# Designing a helical minibinder for a Frankiaceae regulator

This site on a putative transcriptional regulator from Frankiaceae poses a mixed chemical problem. A binder has to cover a long stretch of aliphatic and aromatic side chains while accommodating the charged residues and polar loop backbone among them.

Target sequence: MGASGSGAPAELLALVDLLGRRHALAVFWCLRGGSSSFRALVARVGASESQLSQRARELREAGLVEVDEAGEYRLTSHGRRLLGVLEPLAGWAGEWASLSPRQRTPKGSASQAADEPYS

Starting binder sequence: HRTPEEQAAAIREMYRQIGEQLEIFIREAGVLFEDLHEELERLEREGASEEEKERATLRALATLEDLFRHLKRQLRRAIAAAQ

Predicted complex (target, then binder):
């Protein structure tokens, strides 16, 4: 990790790896509003019980998800902090992607601009 | 056995590649979320159920997982090349 002088890239890789696992983001999103039983998560995510069980375990091991005293899954405080990082990034990226290509890159044929926008 | 100069160059190239891949990821994620936003607005106008809107969101998240998986592969390549 840090031994190669690239600790931050390795930590980024680990986070990206976790978030790219099947159903990981779906579980994360489903828990954003509160806790959920395992059965409800399976139903909402549309995963097999085996897939969901494995993913939930990995998210728990990463400290992003926990099981409360009632046996329900929830985001940890660390998981909510990650959600707070990801949500603004997605919003910014969406606004940036919707900007005219002229504002970010030179105008091209792909910006045929249906009906030639007002400017 | 790399010299200090060669190692510094390899690290610079690693960070250049990481930055490039992050930019691609951010742009593609942005398009994905804009498309989802438009789809959710359309579903709302059509009177779609909450289940239909949630299903659309979960499909977009599955695509985002794919984007993260691609990013993972590119970061792994960049890091390995610097070692």
């Amino acid at each position: 990790m840090g031994a190669s002088g690239s600790g931050a890239p390795a930590e980024l890789l680990a986070l990206v790896d976790l978030l790219g696992r099947r159903h990981a983001l779906a579980v994360f999103w489903c828990l954003r509003g509160g806790s959920s039983s395992f059965r409800a998560l399976v139903a909402r995510v549309g995963a097999s019980e085996s897939q969901l069980s494995q993913r939930a375990r990995e998210l728990r091991e990463a400290g992003l998800v926990e099981v409360d005293e009632a046996g329900e899954y929830r985001l940890t405080s660390h998981g909510r902090r990650l959600l707070g990082v990801l949500e603004p990034l997605a919003g910014w990226a969406g606004e940036w992607a919707s900007l005219s290509p002229r504002q970010r890159t030179p105008k091209g044929s792909a910006s045929q601009a249906a009906d030639e926008p007002y400017s | 056995h790399r010299t200090p100069e060669e190692q510094a160059a390899a690290i610079r190239e690693m960070y250049r590649q990481i930055g490039e891949q992050l930019e691609i990821f951010i742009r593609e994620a942005g398009v994905l979320f804009e498309d989802l936003h438009e789809e959710l607005e359309r579903l709302e106008r059509e009177g779609a159920s909450e289940e239909e809107k949630e299903r659309a969101t979960l499909r977009a998240l599955a695509t985002l997982e794919d984007l993260f998986r691609h990013l993972k592969r590119q970061l792994r390549r960049a890091i390995a090349a610097a070692q």

The 83-residue binder makes most of its contacts through helix 2, with others from helix 1. All structures here are modeled, and the effects on binding are estimates that no experiment has tested. Each candidate adds one mutation to the baseline, the best design so far.

## Around the target's tryptophans

I26V, in binder helix 1, is computed to be neutral, and the baseline stands. Isoleucine lies against the target's W92 and A93, whereas valine, one carbon smaller, makes no lasting contact. That packing appears to contribute little.

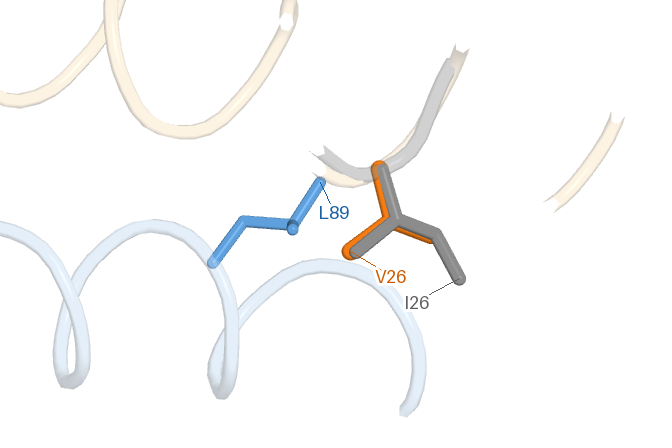
I26V is shown near target L89, with the old side chain overlaid in gray, the new one in orange and the target in blue. Each close-up shows one of several predicted models, with close polar atoms joined by dashes; the text counts only contacts that most of the models share.

R27K also comes out neutral and is not kept. This helix 1 arginine rests on the target's W96. Lysine preserves the positive charge but gives up the contact, at no evident cost.

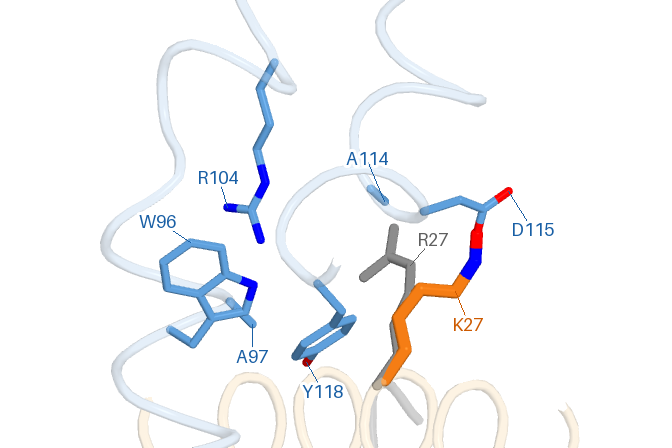
R27K is shown with target residues including W96, A97 and R104.

L58F, in helix 2, is computed to be favorable and becomes the baseline. Leucine touches the target's A26 and W29; phenylalanine keeps both and also reaches C30, R44 and V45. The broad ring probably covers this largely nonpolar patch more fully. Elsewhere, binder R69 gains contact with target G20.

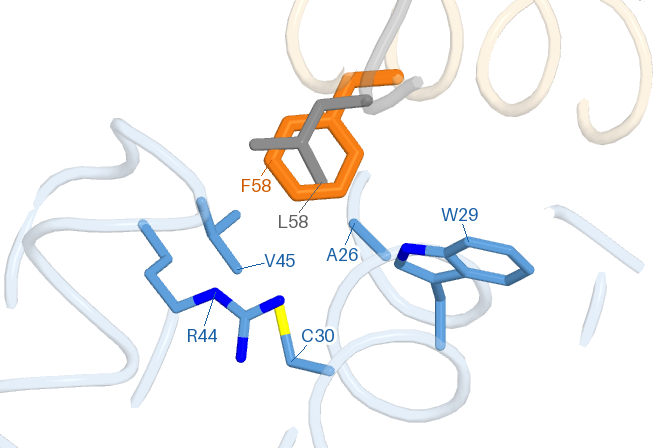
L58F is shown among target A26, W29, C30, R44 and V45.

## The target's N-terminal helix and adjoining loop

Y15L makes no appreciable computed difference, so tyrosine stays. Its ring, on helix 1, lies against the target's P9. Leucine only grazes that proline and the binder shifts, suggesting that this ring contact is dispensable.

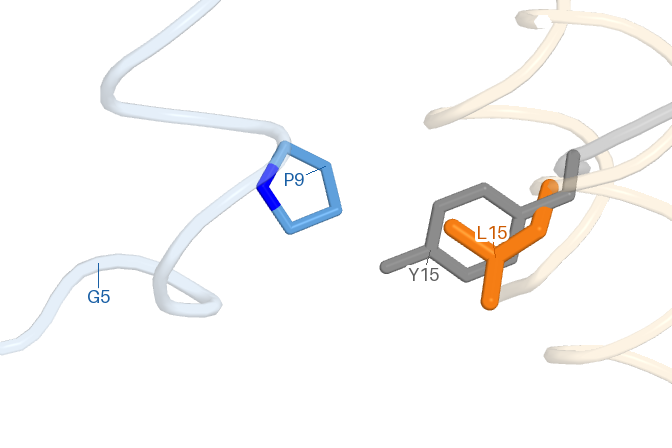
Y15L is shown beside target G5 and P9.

The charge reversal E65R is computed to be unfavorable and is dropped. From helix 2, glutamate touches the target's G20, R22 and L25 and hydrogen-bonds to the backbone of H23 and A24. Arginine cannot accept such bonds from backbone amides. It lies against target G20 and R21 instead, with its positive charge near R22. The binder moves, and its E54 gains packing with target R44 while its R69 loses a hydrogen bond to the target's G20 backbone. Lost hydrogen bonds and charge repulsion plausibly explain the penalty.

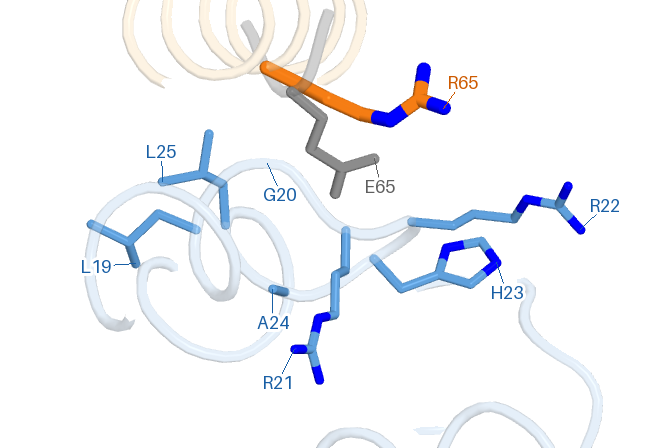
E65R is shown with the target segment from L19 to L25.

## The rim and the hydrophobic center

For T3S, the computed effect is neutral, leaving the baseline unchanged. The binder's placement shifts, but neither threonine nor serine in its N-terminal loop makes lasting contact with the target.

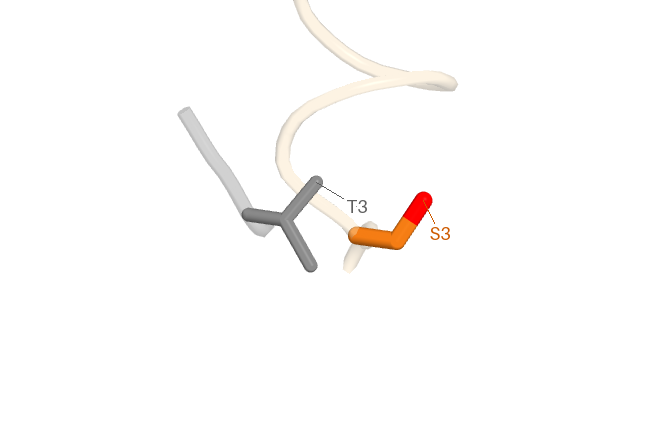
T3S is shown with no target residue close enough to draw.

E34R is computed to be favorable and is carried forward with L58F. On helix 1, glutamate only brushes the target's A93, G94 and S98, and arginine has similarly faint contact with A93 and E95. A positive charge may suit the surroundings of the acidic E95, but these contacts are too slight to explain the gain.

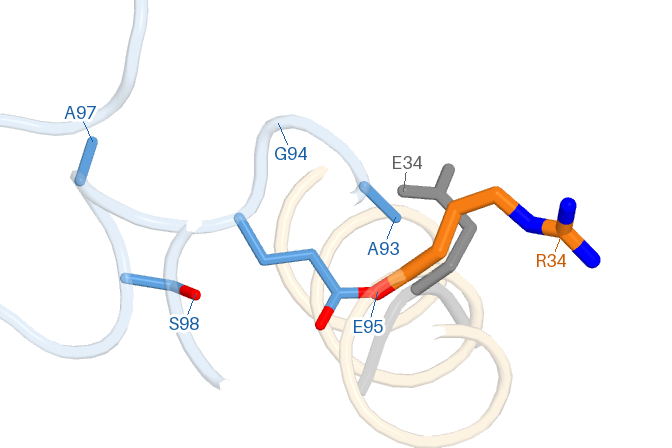
E34R is shown near target A93, G94, E95, A97 and S98.

L61W is computed to be strongly unfavorable, and leucine is retained. Both side chains reach from helix 2 to the target's L25 and W29. With tryptophan present, however, binder F58 loses target W29 and binder R69 loses target G20. The two-ring indole may be too large to fit without disturbing neighboring contacts.

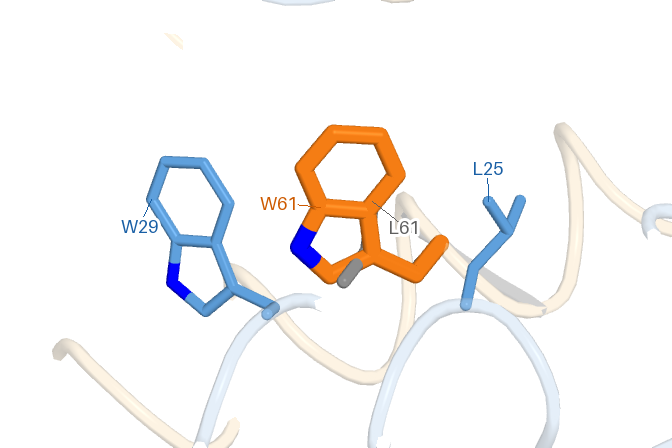
L61W is shown against target L25 and W29, with the old binder overlaid on the new pose.

The F33P candidate is computed to be unfavorable and is set aside. Phenylalanine rests on the target's L89 and A90, while proline meets W92 and E95 in a shifted complex that also brings binder L64 against target W92. Proline removes the aromatic surface and lacks the backbone NH that helix 1 would use, so either lost packing or helix distortion could be responsible.

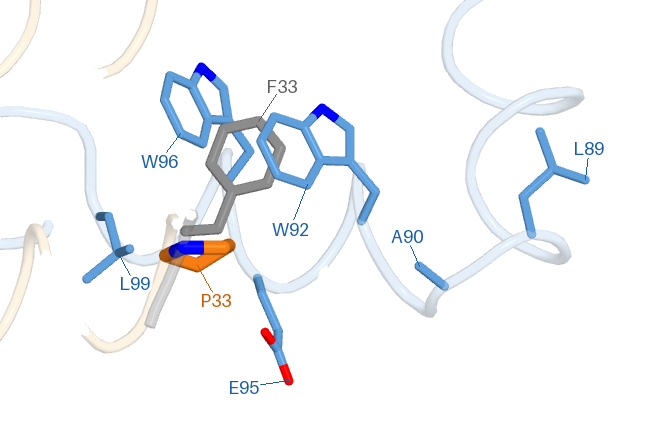
F33P is shown with target residues including L89, A90, W92 and E95.

## Along binder helix 2

K72A is computed to be favorable, joining L58F and E34R in the baseline. Lysine lies against the target's L13 and forms a salt bridge with D17. Alanine touches target V16 and D17, and as the binder repositions, its R76 takes over the salt bridge. Binder E65 gains contact with target H23, though binder F58 loses target V45. The small side chain may let the helix settle better while its neighbor supplies the charge.

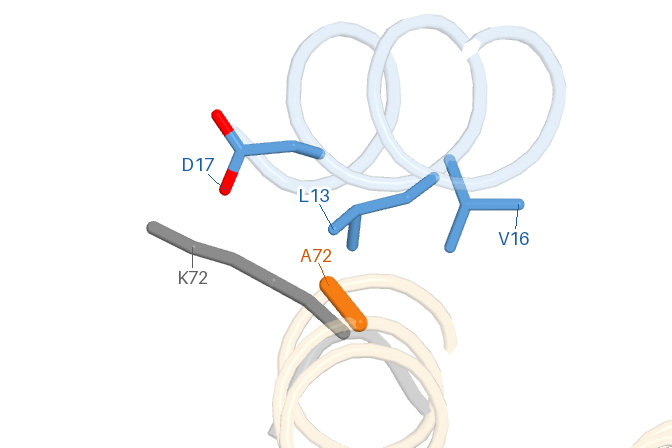
K72A is shown with target L13, V16 and D17, with the old binder overlaid on the new pose.

R55K is neutral by computation and is not adopted. Arginine donates a hydrogen bond to the backbone of the target's R44, whereas lysine finds no consistent partner. The binder shifts, bringing its R69 near the similarly charged target R22. Together, these changes seem to cost little.

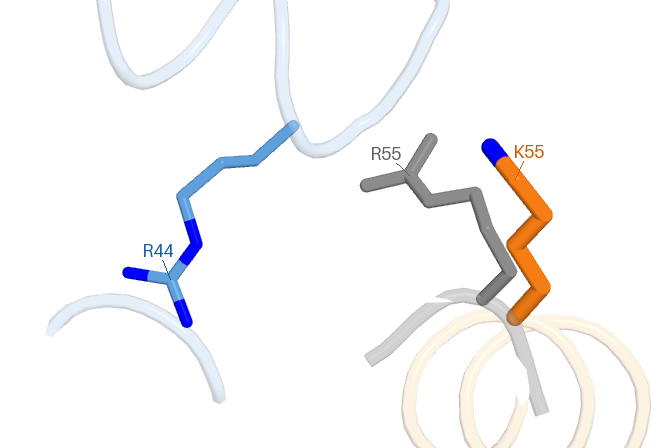
R55K is shown beside target R44.

With I79K, the computed effect is unfavorable, so isoleucine stays. Near the end of helix 2, it covers the target's P9 and L13, while lysine only skims A10. A flexible, charged side chain is probably a poor match for this nonpolar surface.

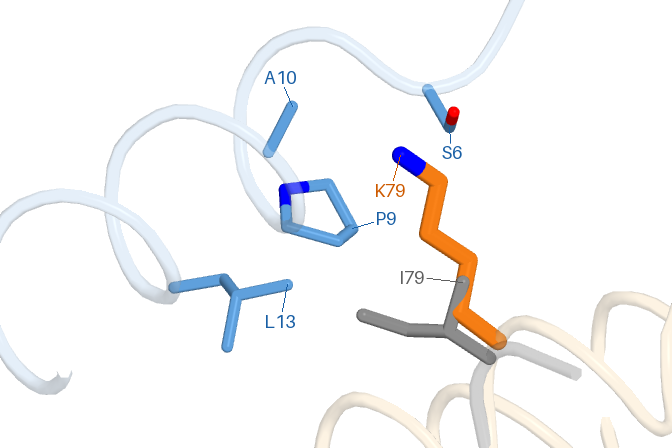
I79K is shown near target S6, P9, A10 and L13.

L61F is computed to be neutral, and the baseline keeps leucine. Phenylalanine retains the target's L25 and W29 and adds A26, while binder L22 gains target L12. In exchange, binder F58 loses target C30 and R44, and binder E65 loses target H23. Gains and losses may cancel: the site seems to accommodate a single ring, though not the larger indole.

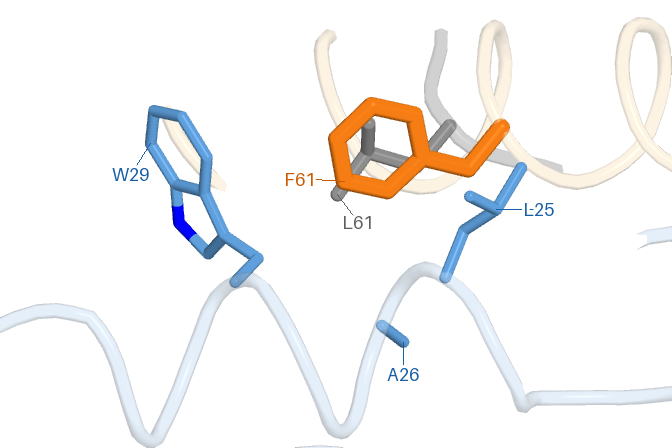
L61F is shown against target L25, A26 and W29.

## Along binder helix 1

E28Q leaves predicted binding essentially unchanged and is not kept. Neither glutamate nor its uncharged amide counterpart maintains contact with the target.

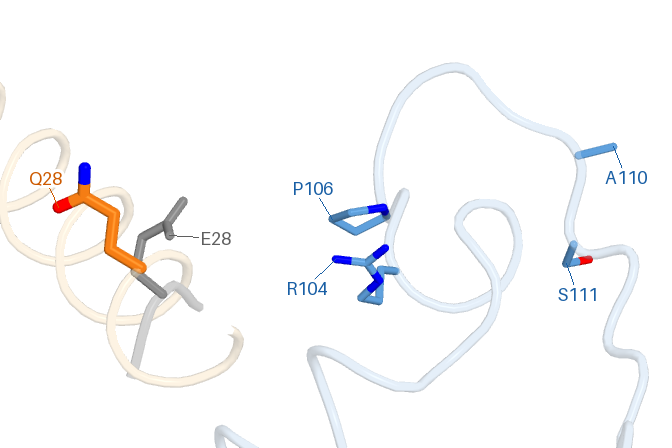
E28Q is shown with target R104, P106, A110 and S111.

Reversing the same charge with E28K is likewise computed to be neutral, so glutamate remains. Lysine also lacks a stable target partner, and the two mutations together suggest that charge matters little here.

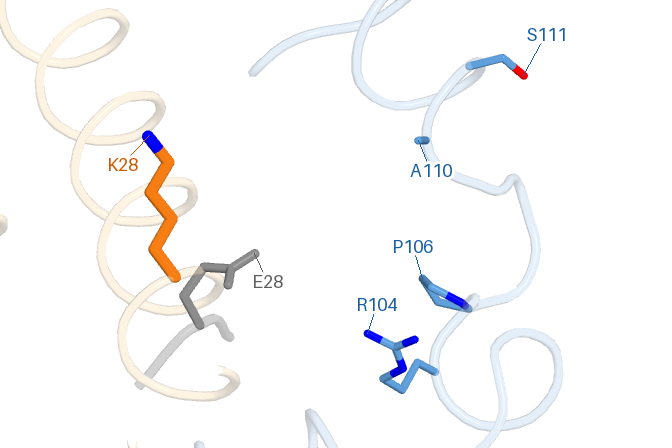
E28K is shown with target R104, P106, A110 and S111.

The L22F candidate is computed to be neutral and does not replace the baseline. Leucine only grazes the target's L12, while phenylalanine sits against it. The binder shifts and its I26 meets target L89, yet the added contacts bring no clear predicted benefit.

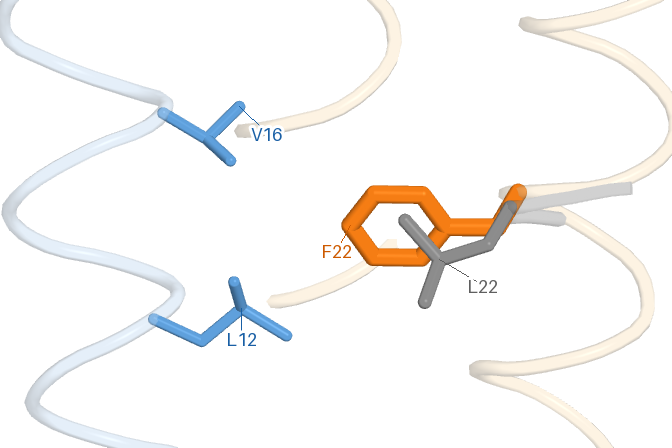
L22F is shown near target L12 and V16.

## The interface as a whole

The best design combines E34R, L58F and K72A. Its binding is computed to be far more favorable than that of the starting design, and its interface is modeled with confidence.

Final binder sequence: HRTPEEQAAAIREMYRQIGEQLEIFIREAGVLFRDLHEELERLEREGASEEEKERATFRALATLEDLFRHLARQLRRAIAAAQ

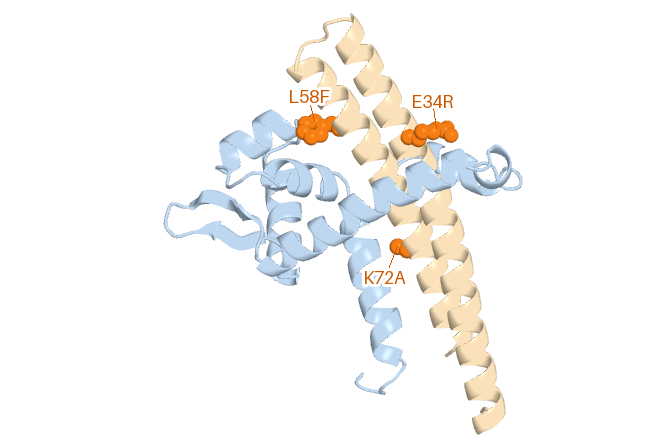
The final complex shows the target in pale blue and the binder in pale orange, with the mutated side chains R34, F58 and A72 as orange spheres.

The predictions favor a long hydrophobic face on binder helix 2. Phenylalanine suits position 58, where it spreads over the target's A26, W29, C30 and R44. Position 61 accepts leucine or phenylalanine against target L25 and W29, and position 79 prefers nonpolar isoleucine to lysine over target P9 and L13. Binder L64, F68, L71 and L75 complete this face in the model, although none was mutated.

Within that face, the predictions favor glutamate at binder position 65, accepting hydrogen bonds from the target's H23 to L25 backbone, and a small alanine at 72, with binder R76 pairing with target D17. On helix 1, they favor keeping phenylalanine at 33 and placing arginine at 34. The latter preference remains poorly explained, since R34 lies against the positively charged target R104 in the final model.

The mutations to avoid are those that put arginine at 65, tryptophan at 61, lysine at 79 or proline at 33. The substitutions tried at binder positions 3, 15, 22, 26, 27, 28 and 55 make little difference to predicted binding.